# Mutating a nanobody against Bacteroides acyl carrier protein

The target is acyl carrier protein from Bacteroides: MITNEEIMDVMRAVLKTDVDESTSQNNCEKWDSMNHLNLVIELEDTFEVEFEPNEISLMKSFSDIKNIIANKLQ

The starting nanobody, numbered sequentially along its chain: EVQLVESGGGLVKPGGSLRLSCAASGFTISTSYMFWFRQAPGKEREFVSAINKRGNTGYADSVKGRFTISRDNAKNSLYLQMNSLRAEDTAVYYCVTYTKIGGLNYVYWGQGTLVTVSS

This is the structural model for those sequences.
């Protein structure tokens, strides 16, 4: 079982800023392309998933990350 | 020692094509997650394309349908075929991979190759 707070803790660690459930690339300046790749890596390692290339391009918010991870764990 | 060396950049007119190459050494690309990123003048680096260990591919919306990522496992090389080039594709293009060594993740970037799309 993966909680919202567990996902956001990974985001906080990678982005080095506060994160909440409304956080997205549009409202988080720290979520640049370098940190996007770092976030993908850390999410894969923490939650033991492998993101497909198209999923990486769709991850633009906390909500996107949550939905993609939920779909992969079905 | 992991190395990524990009080549194939140059000056091209809008509507033209280029093929970028990335020669990899120190690891095997067939078992690696490989990426192309680019950085346009005055902008942050952005994702362009990826190919995973199983050969599945993905593209940024801005390049989908125009760019094709591929690899040649025998030559240990990654490629980006770029068609229908536009001025906004002008950027330095980077070959990127990451790997896990001793439980730690390491990200490797090439030096980049410049693509200029101009009349």
């Amino acid at each position: 079982m993966i909680t919202n707070e567990e996902i956001m803790d990974v985001m906080r660690a990678v982005l080095k800023t506060d994160v909440d459930e409304s956080t997205s690339q549009n409202n988080c300046e720290k979520w640049d392309s370098m940190n996007h790749l770092n976030l993908v890596i850390e999410l894969e390692d923490t939650f033991e998933v492998e993101f497909e290339p198209n999923e990486i391009s769709l991850m633009k918010s906390f909500s996107d990350i949550k939905n993609i991870i939920a779909n992969k764990l079905q | 020692e992991v190395q990524l060396v990009e080549s194939g950049g140059g000056l091209v007119k809008p509507g033209g094509s280029l093929r970028l190459s990335c020669a990899a050494s120190g690891f095997t690309i067939s078992t690696s997650y490989m990426f192309w990123f680019r950085q346009a003048p005055g902008k942050e680096r952005e994702f362009v394309s990826a190919i995973n260990k199983r050969g599945n591919t993905g593209y940024a919306d801005s390049v989908k349908g125009r760019f094709t990522i591929s690899r040649d496992n025998a030559k240990n090389s990654l490629y980006l075929q770029m068609n229908s080039l536009r001025a906004e594709d002008t950027a330095v293009y980077y070959c990127v991979t990451y790997t896990k060594i001793g439980g730690l993740n390491y990200v490797y970037w090439g030096q980049g190759t410049l693509v200029t799309v101009s009349s």

All structures and binding effects described here come from prediction rather than measurement.

## R54N+G58I+Y98D

The predicted interaction of this variant loses a great deal of strength against the starting design, which remains the baseline. In that design, binder R54 in CDR2 forms salt bridges with target E50 and E52, while Y98 in CDR3 rests on target I41 and hydrogen-bonds to target E44. The variant has no reliable pose, but removing a cation and trading a ring for a carboxylate plausibly suits this acidic surface poorly.

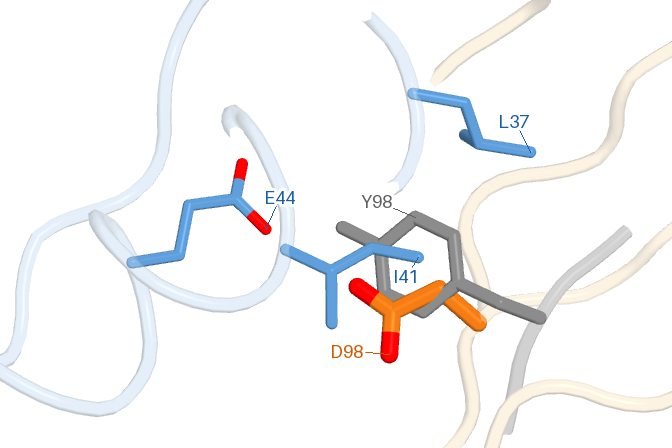
Y98D is shown with the old side chain in gray, the new one in orange, and target L37, I41 and E44 in blue. Dashes in these pictures mark polar contacts in a single prediction; only those that persist from model to model count as bonds in the text.

## Y33H+F35Y+K100A

The short version for Y33H+F35Y+K100A: likely much worse binding. In the baseline, binder Y33 hydrogen-bonds to the backbone of target F51, binder F35 lies against target L37 and I56, and binder K100 pairs with target D45. The new contacts are uncertain. Histidine may fall short of the backbone, tyrosine brings a hydroxyl to a nonpolar patch, and alanine cannot form a salt bridge.

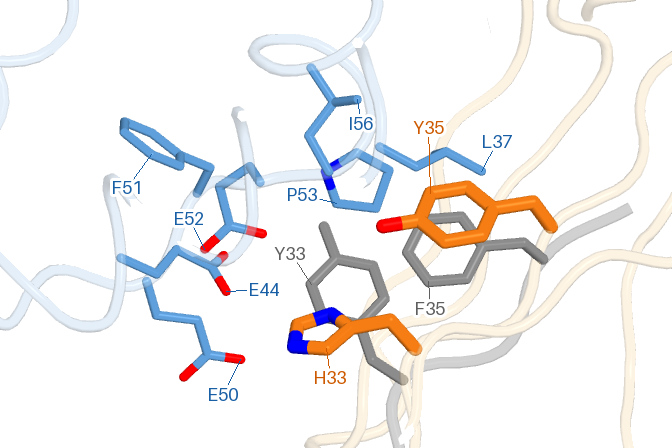
Y33H and F35Y appear with target residues including L37, F51, P53 and I56.

## R54I+G58M+Y98R

Once these mutations are made, the binder is expected to grip the target far more loosely than the baseline does. Isoleucine cannot reproduce the salt bridges from binder R54 to target E50 and E52. Arginine at 98 offers a charge complementary to target E44 but gives up the ring that covers target I41. With no dependable pose, these possible costs cannot be separated.

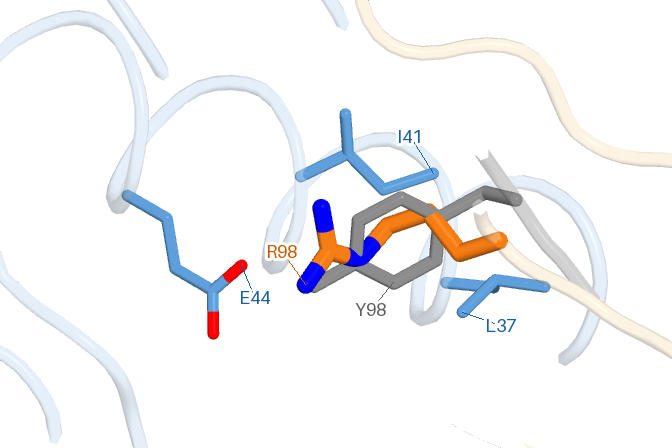
Y98R is laid onto the baseline's pose beside target L37, I41 and E44.

## N52D+K53R+G58M

The modelled interaction is much weaker than the baseline's. Binder N52 originally hydrogen-bonds to target E52 and sits against target P53, while binder K53 and G58 only graze the surface. Aspartate cannot donate that hydrogen bond, and methionine needs much more room than glycine. The variant cannot be placed with confidence, however, so no single mutation can be blamed.

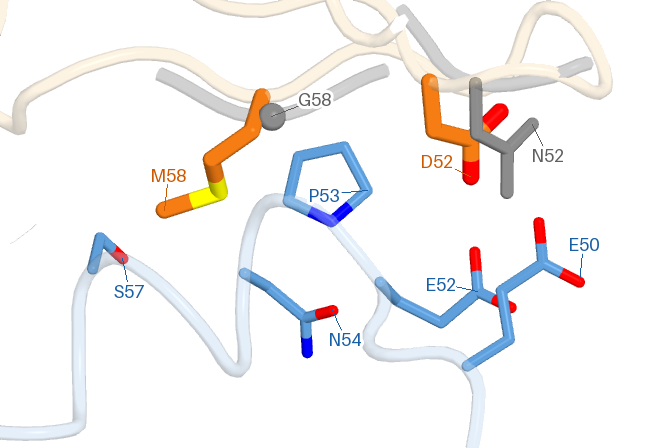
N52D and G58M are shown with target E50, E52, P53, N54 and S57.

## N52E+R54N+V107F

In short, much worse binding is likely. The CDR2 mutations add an acid and remove a base opposite target E50 and E52, which could turn attraction into repulsion. In CDR3, a bulky ring replaces the compact V107 that meets target L37. Both repulsion and crowding are conjecture, since the variant's pose is unresolved.

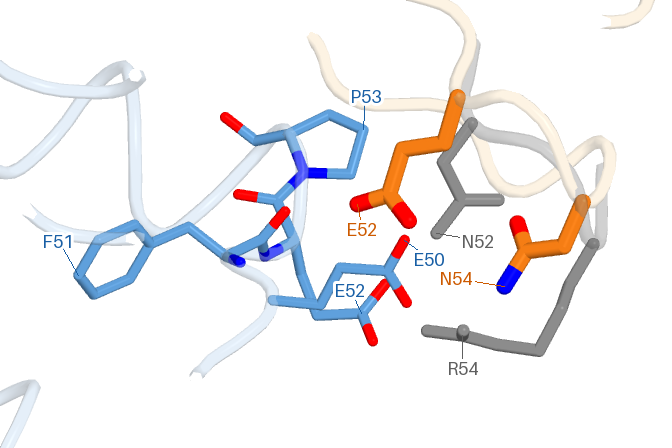
N52E and R54N appear with target E50, F51, E52 and P53.

## Y33N+N52Q+Y59L

With these mutations, the binder is predicted to hold the target more loosely than the baseline does. Asparagine lacks the ring that binder Y33 sets against target P53 and I56, and glutamine lengthens the side chain that hydrogen-bonds to target E52. Binder Y59 only brushes target S57. No trustworthy pose emerges, though the lost ring at 33 is a reasonable suspect.

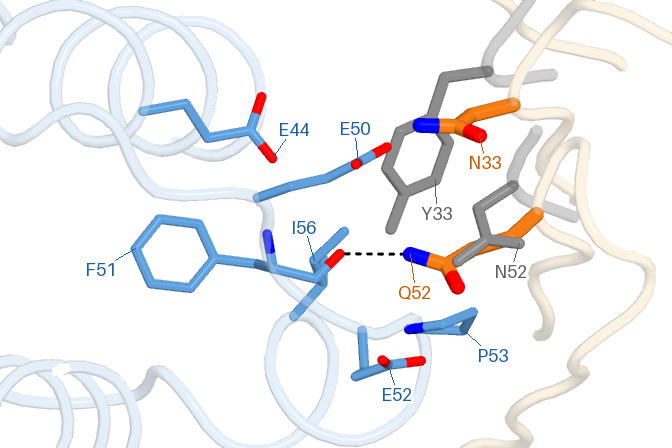
N52Q and Y33N are drawn with target residues including F51, E52, P53 and I56.

## N52D+N56R+Y98W

The predicted interaction gains greatly in strength, and this variant becomes the baseline. Binder W98 gives up tyrosine's hydrogen bond but spreads across V40, I41 and E44 on the target helix. Binder R56 lies along target E52 and replaces a hydrogen bond with a salt bridge. Binder D52 stays against target P53 but loses the bond to target E52.

Elsewhere, binder K53 and D61 gain salt bridges to target E50 and K60, respectively. Binder Y33 gains a hydrogen bond to target E44 while leaving target P53, and binder F35 leaves target I56. Broader packing and better charge pairing probably outweigh the losses, although no mutation can be credited alone.

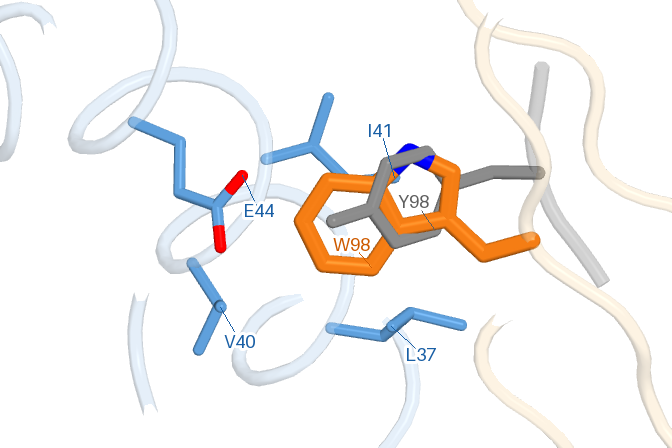
Y98W is shown with target L37, V40, I41 and E44.

## F35W+K53Y+W98R

The short version here: likely much worse binding than the new baseline. Binder R98 forms a salt bridge with target E44 and still touches I41, but no longer covers target V40. Binder Y53 trades the salt bridge to target E50 for packing and a hydrogen bond, and W35 remains on target L37. A complementary charge at 98 appears unable to make up for what is lost.

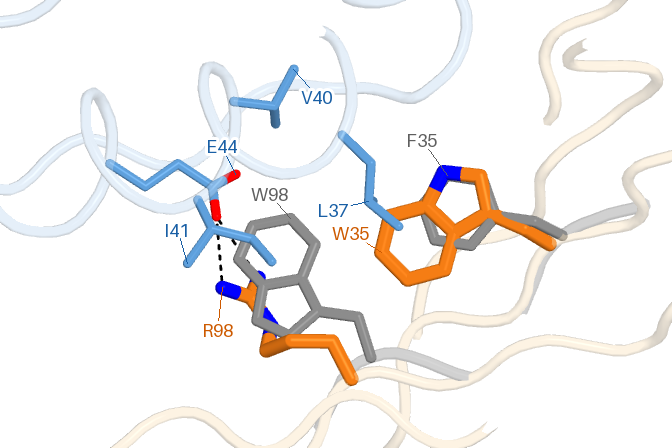
W98R and F35W appear with target L37, V40, I41 and E44.

## R56N+W98Y+T99I

Once these mutations are made, the expected grip is looser than the baseline's. Binder N56 touches target P53 but loses the salt bridge to target E52, and Y98 recovers its hydrogen bond to target E44 while giving up target V40. The bridge from binder D61 to target K60 also disappears. Since I99 makes no lasting contact, the two reversions are the likelier cause.

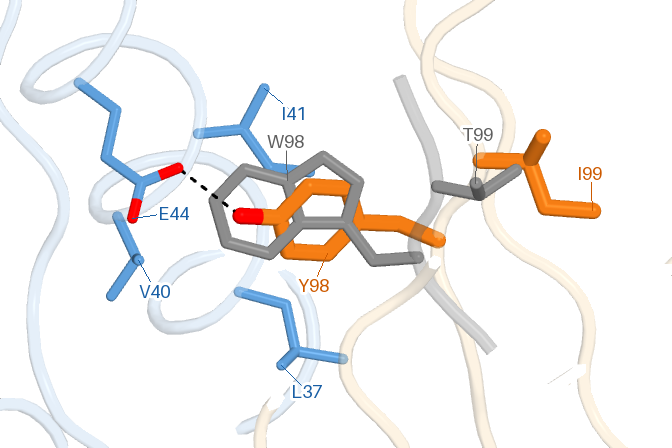
W98Y and T99I are drawn with target L37, V40, I41 and E44.

## I51V+R56G+N105G

The computed interaction loses much of the baseline's strength. The glycines delete the salt bridge from binder R56 to target E52 and the N105 side chain that rests on target I41 and hydrogen-bonds to target D45. Binder I51 has little contact to lose. The new pose is uncertain, and added loop flexibility may compound the missing contacts.

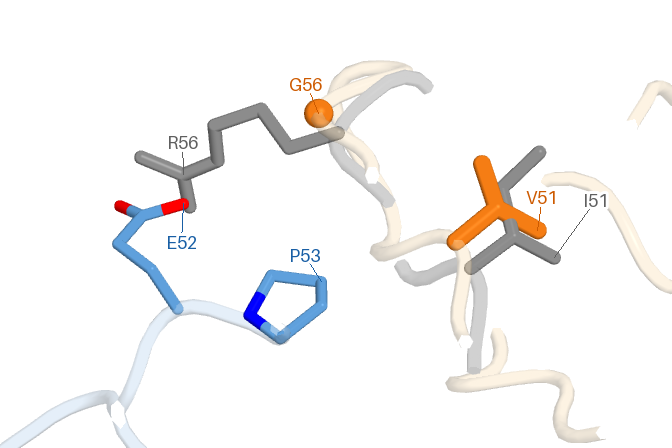
R56G and I51V are shown with target E52 and P53.

## Y33D+D52G+R56K

In brief, binding is likely to be far worse. Binder Y33 hydrogen-bonds to target E44 and the F51 backbone, whereas D33 loses both bonds and puts a negative charge near that glutamate. Binder G52 scarcely reaches target P53. K56 still lies against target E52 but forms no salt bridge, although binder R54 picks one up. Charge repulsion and lost packing together offer a plausible explanation.

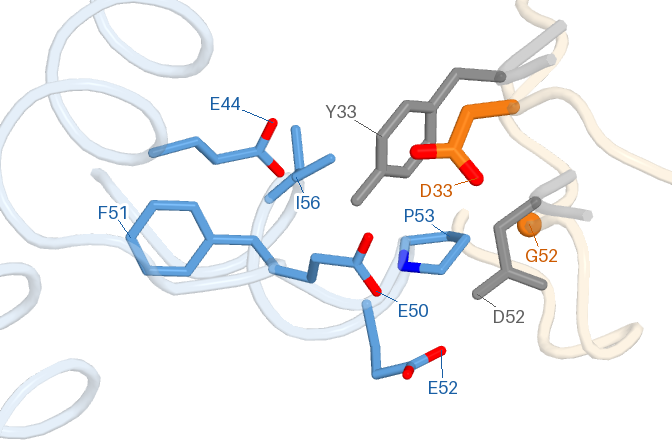
Y33D and D52G appear with target residues including E44, F51, P53 and I56.

## R56N+W98Y+L104R

This binder is predicted to grip far more loosely than the baseline. The reversions again remove the salt bridge to target E52 and the cover over target V40, while binder R104 finds no steady partner. In the framework, binder D61 parts from target K60 and W109 from target M34. A new contact between binder F37 and target L37, and less repulsion near target D32, apparently fail to compensate.

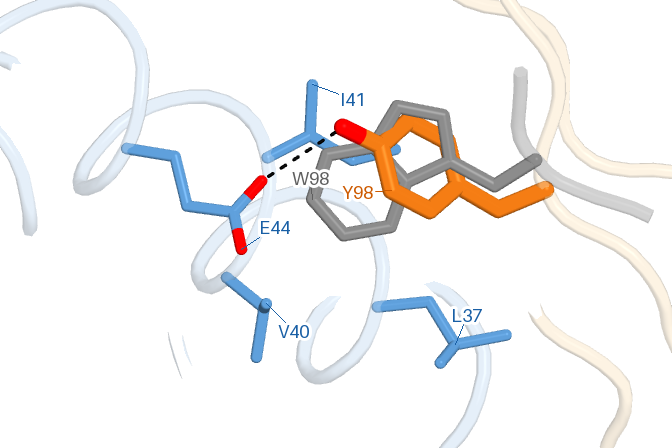
W98Y is drawn with target L37, V40, I41 and E44.

## D52G+G58A+N105Y

The modelled interaction weakens sharply against the baseline. Glycine removes the side chain that binder D52 sets against target P53, and alanine adds a methyl group near target P53 and N54. Tyrosine may be too large for the place binder N105 occupies by target I41 and D45, but there is no reliable pose to confirm this.

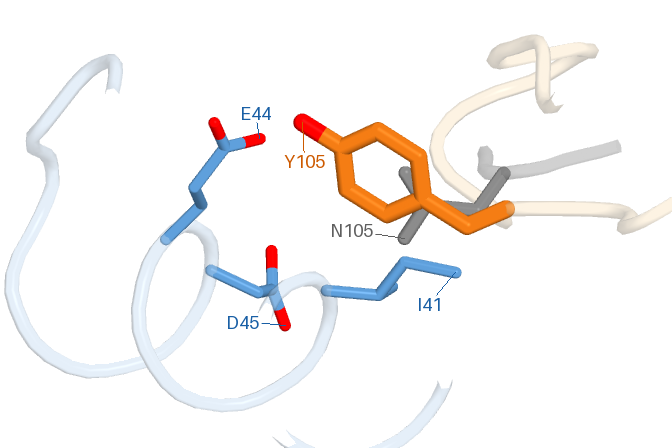
N105Y is shown with target I41, E44 and D45.

## A50D+R54H+T57A

The short version for A50D+R54H+T57A: likely much worse binding. Binder A50 meets target P53 with a methyl group, and an aspartate there could pay a penalty for shedding water. Histidine, usually neutral, is unlikely to preserve the salt bridge from R54 to target E50, while binder T57 is peripheral. These remain inferences because the variant's placement is unclear.

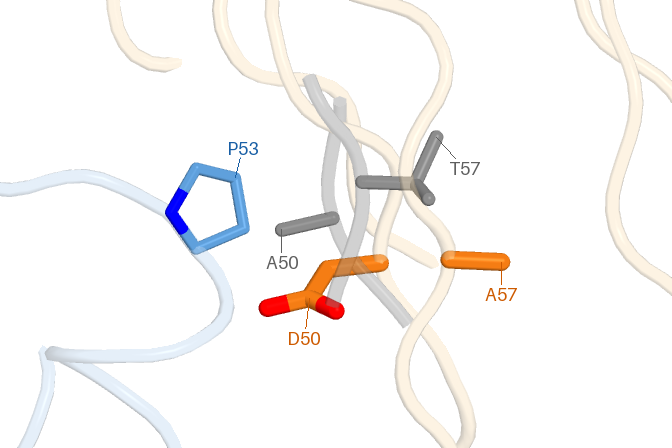
A50D and T57A appear with target P53.

## Y33F+R56S+W98Y

With these mutations in place, the predicted hold is much looser than the baseline's. Binder F33 sits against target P53 and I56 but lacks the hydroxyl that bonds to target E44 and the F51 backbone. S56 loses the salt bridge to target E52, and Y98 contacts target L37, I41 and E44 but misses V40. Keeping aromatic rings at 33 and 98 seems insufficient by itself.

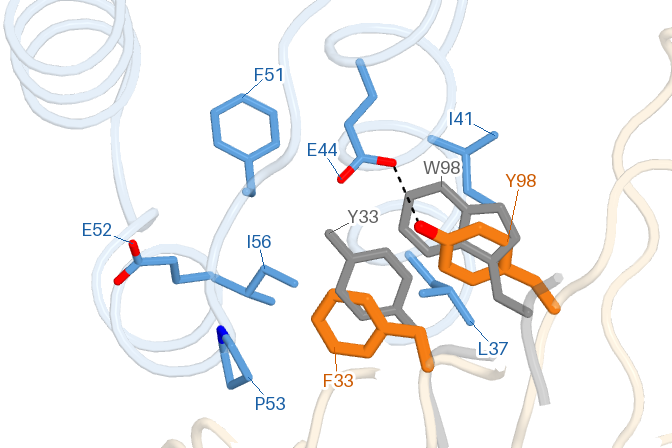
Y33F and W98Y are drawn with target residues including I41, E44, F51, P53 and I56.

## V96N+W98Y+N105H

The interaction is computed to lose a great deal of strength against the baseline. Binder H105 preserves the contacts with target I41 and D45, and N96, like valine, only skims target L37. The clearest change is the smaller footprint of Y98. Binder R56 is retained here, which suggests that tryptophan matters in its own right, although the contacts do not fully explain so large a drop.

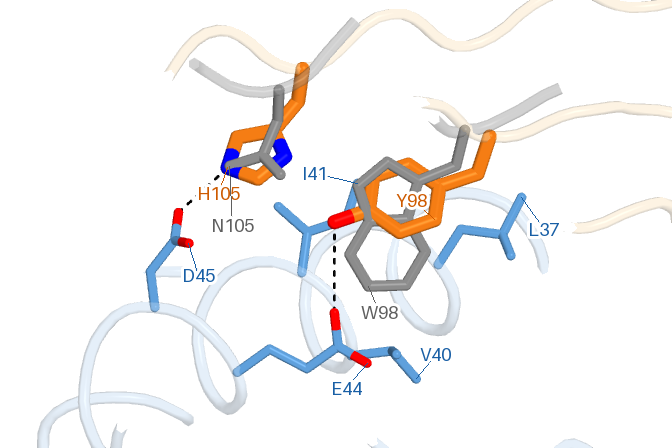
W98Y and N105H are shown with target L37, V40, I41, E44 and D45.

## F35Y+R56H+N105S

Put briefly, far worse binding is likely. Histidine has neither the reach nor the dependable charge that binder R56 brings to target E52. Serine may be too short to span target I41 and D45 as N105 does, and Y35 adds a hydroxyl near target L37. The actual contacts cannot be assigned with confidence.

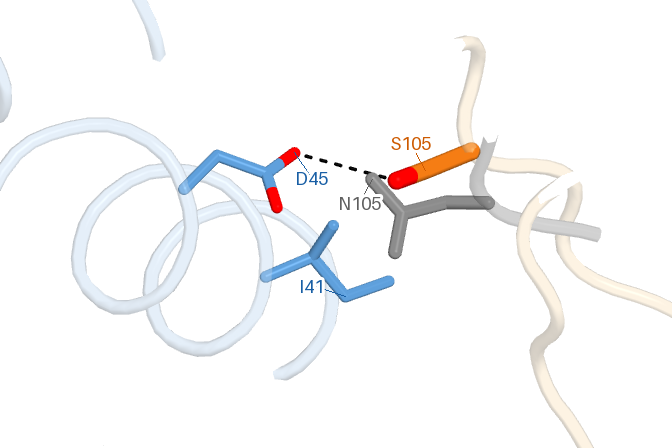
N105S appears with target I41 and D45.

## I29S+S32Y+L104R

Once these mutations are made, the binder is expected to grip the target more tightly, and this variant becomes the baseline. Binder S32 has no stable contact, whereas Y32 lies against target E44 and hydrogen-bonds to it. Binder Y33 gives up its own bond to that glutamate and, along with R56, settles against target P53. Binder A50 leaves that proline, and K53 loses its salt bridge to target E50.

The new tyrosine is the most direct explanation, since its ring and hydroxyl both engage the glutamate. Binder S29 and R104 make no steady contact, but they could contribute through loop shape or overall charge.

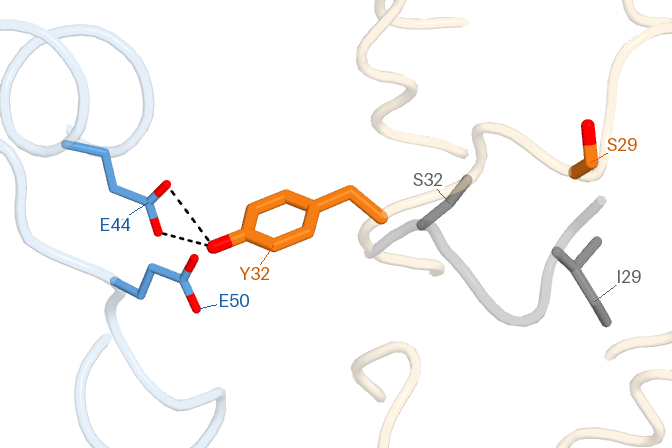
S32Y and I29S are drawn with target E44 and E50.

## R56N+T57Y+G58V

The predicted interaction is far weaker than the new baseline's. Binder V58 gains packing against target P53, N54 and S57, while Y57 hardly touches the target. However, N56 loses the salt bridge to target E52, and binder Y32 yields its place at target E44 to Y33. The added nonpolar contact apparently cannot repay these changes.

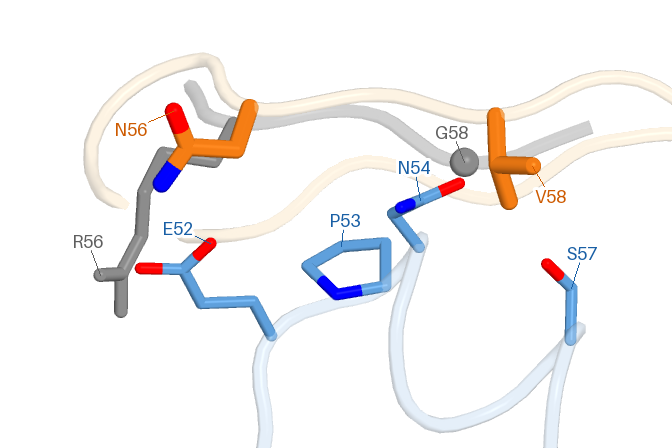
G58V and R56N are shown with target E52, P53, N54 and S57.

## The final design

The best design carries N52D+N56R+Y98W together with I29S+S32Y+L104R. It is predicted to bind far better than the starting nanobody, and its interface is modelled with moderate confidence.

Its sequence is: EVQLVESGGGLVKPGGSLRLSCAASGFTSSTYYMFWFRQAPGKEREFVSAIDKRGRTGYADSVKGRFTISRDNAKNSLYLQMNSLRAEDTAVYYCVTWTKIGGRNYVYWGQGTLVTVSS

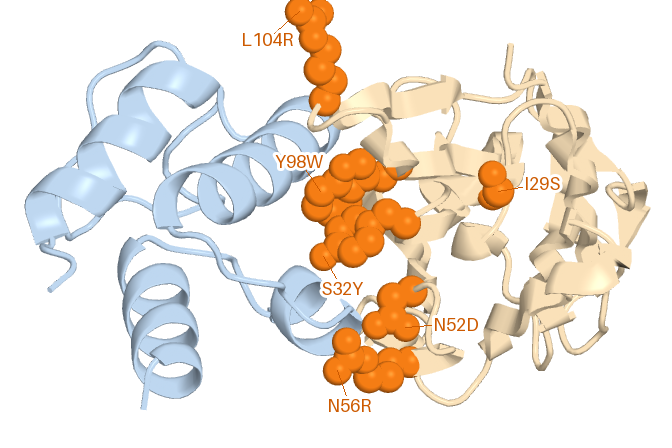
The final complex shows the target in pale blue, the binder in pale orange, and the side chains that differ from the start as orange spheres.

## What this target wants from a binder

Along the target helix bearing L37, V40, I41, E44 and D45, the predictions favor broad packing bordered by hydrogen-bond donors. Tryptophan at binder 98 covers V40, I41 and E44, and every variant that replaces it fares worse. Binder Y32 and K100 engage target E44 in the final design, N105 spans target I41 and D45, and F35 and V107 cover target L37.

At the target segment from E50 to I56, they favor arginine at binder 56 to pair with target E52, and tyrosine at 33 to combine ring packing with a hydrogen bond to the target F51 backbone. A short side chain at binder 52 rests on target P53. The framework contributes too, with binder F37 and F47 at target S33, W109 at target M34, and D61 at target K60.

The predictions disfavor variants that put acids at binder 33, 50 or 98, replace R54 or R56, enlarge F35 or G58, or alter N105. Charge alone is a poor guide on this acidic target, since the best design includes D52 while both variants with R98 fare much worse. Because every variant combines mutations, these preferences are inferences, best supported where they recur, as at binder positions 56 and 98.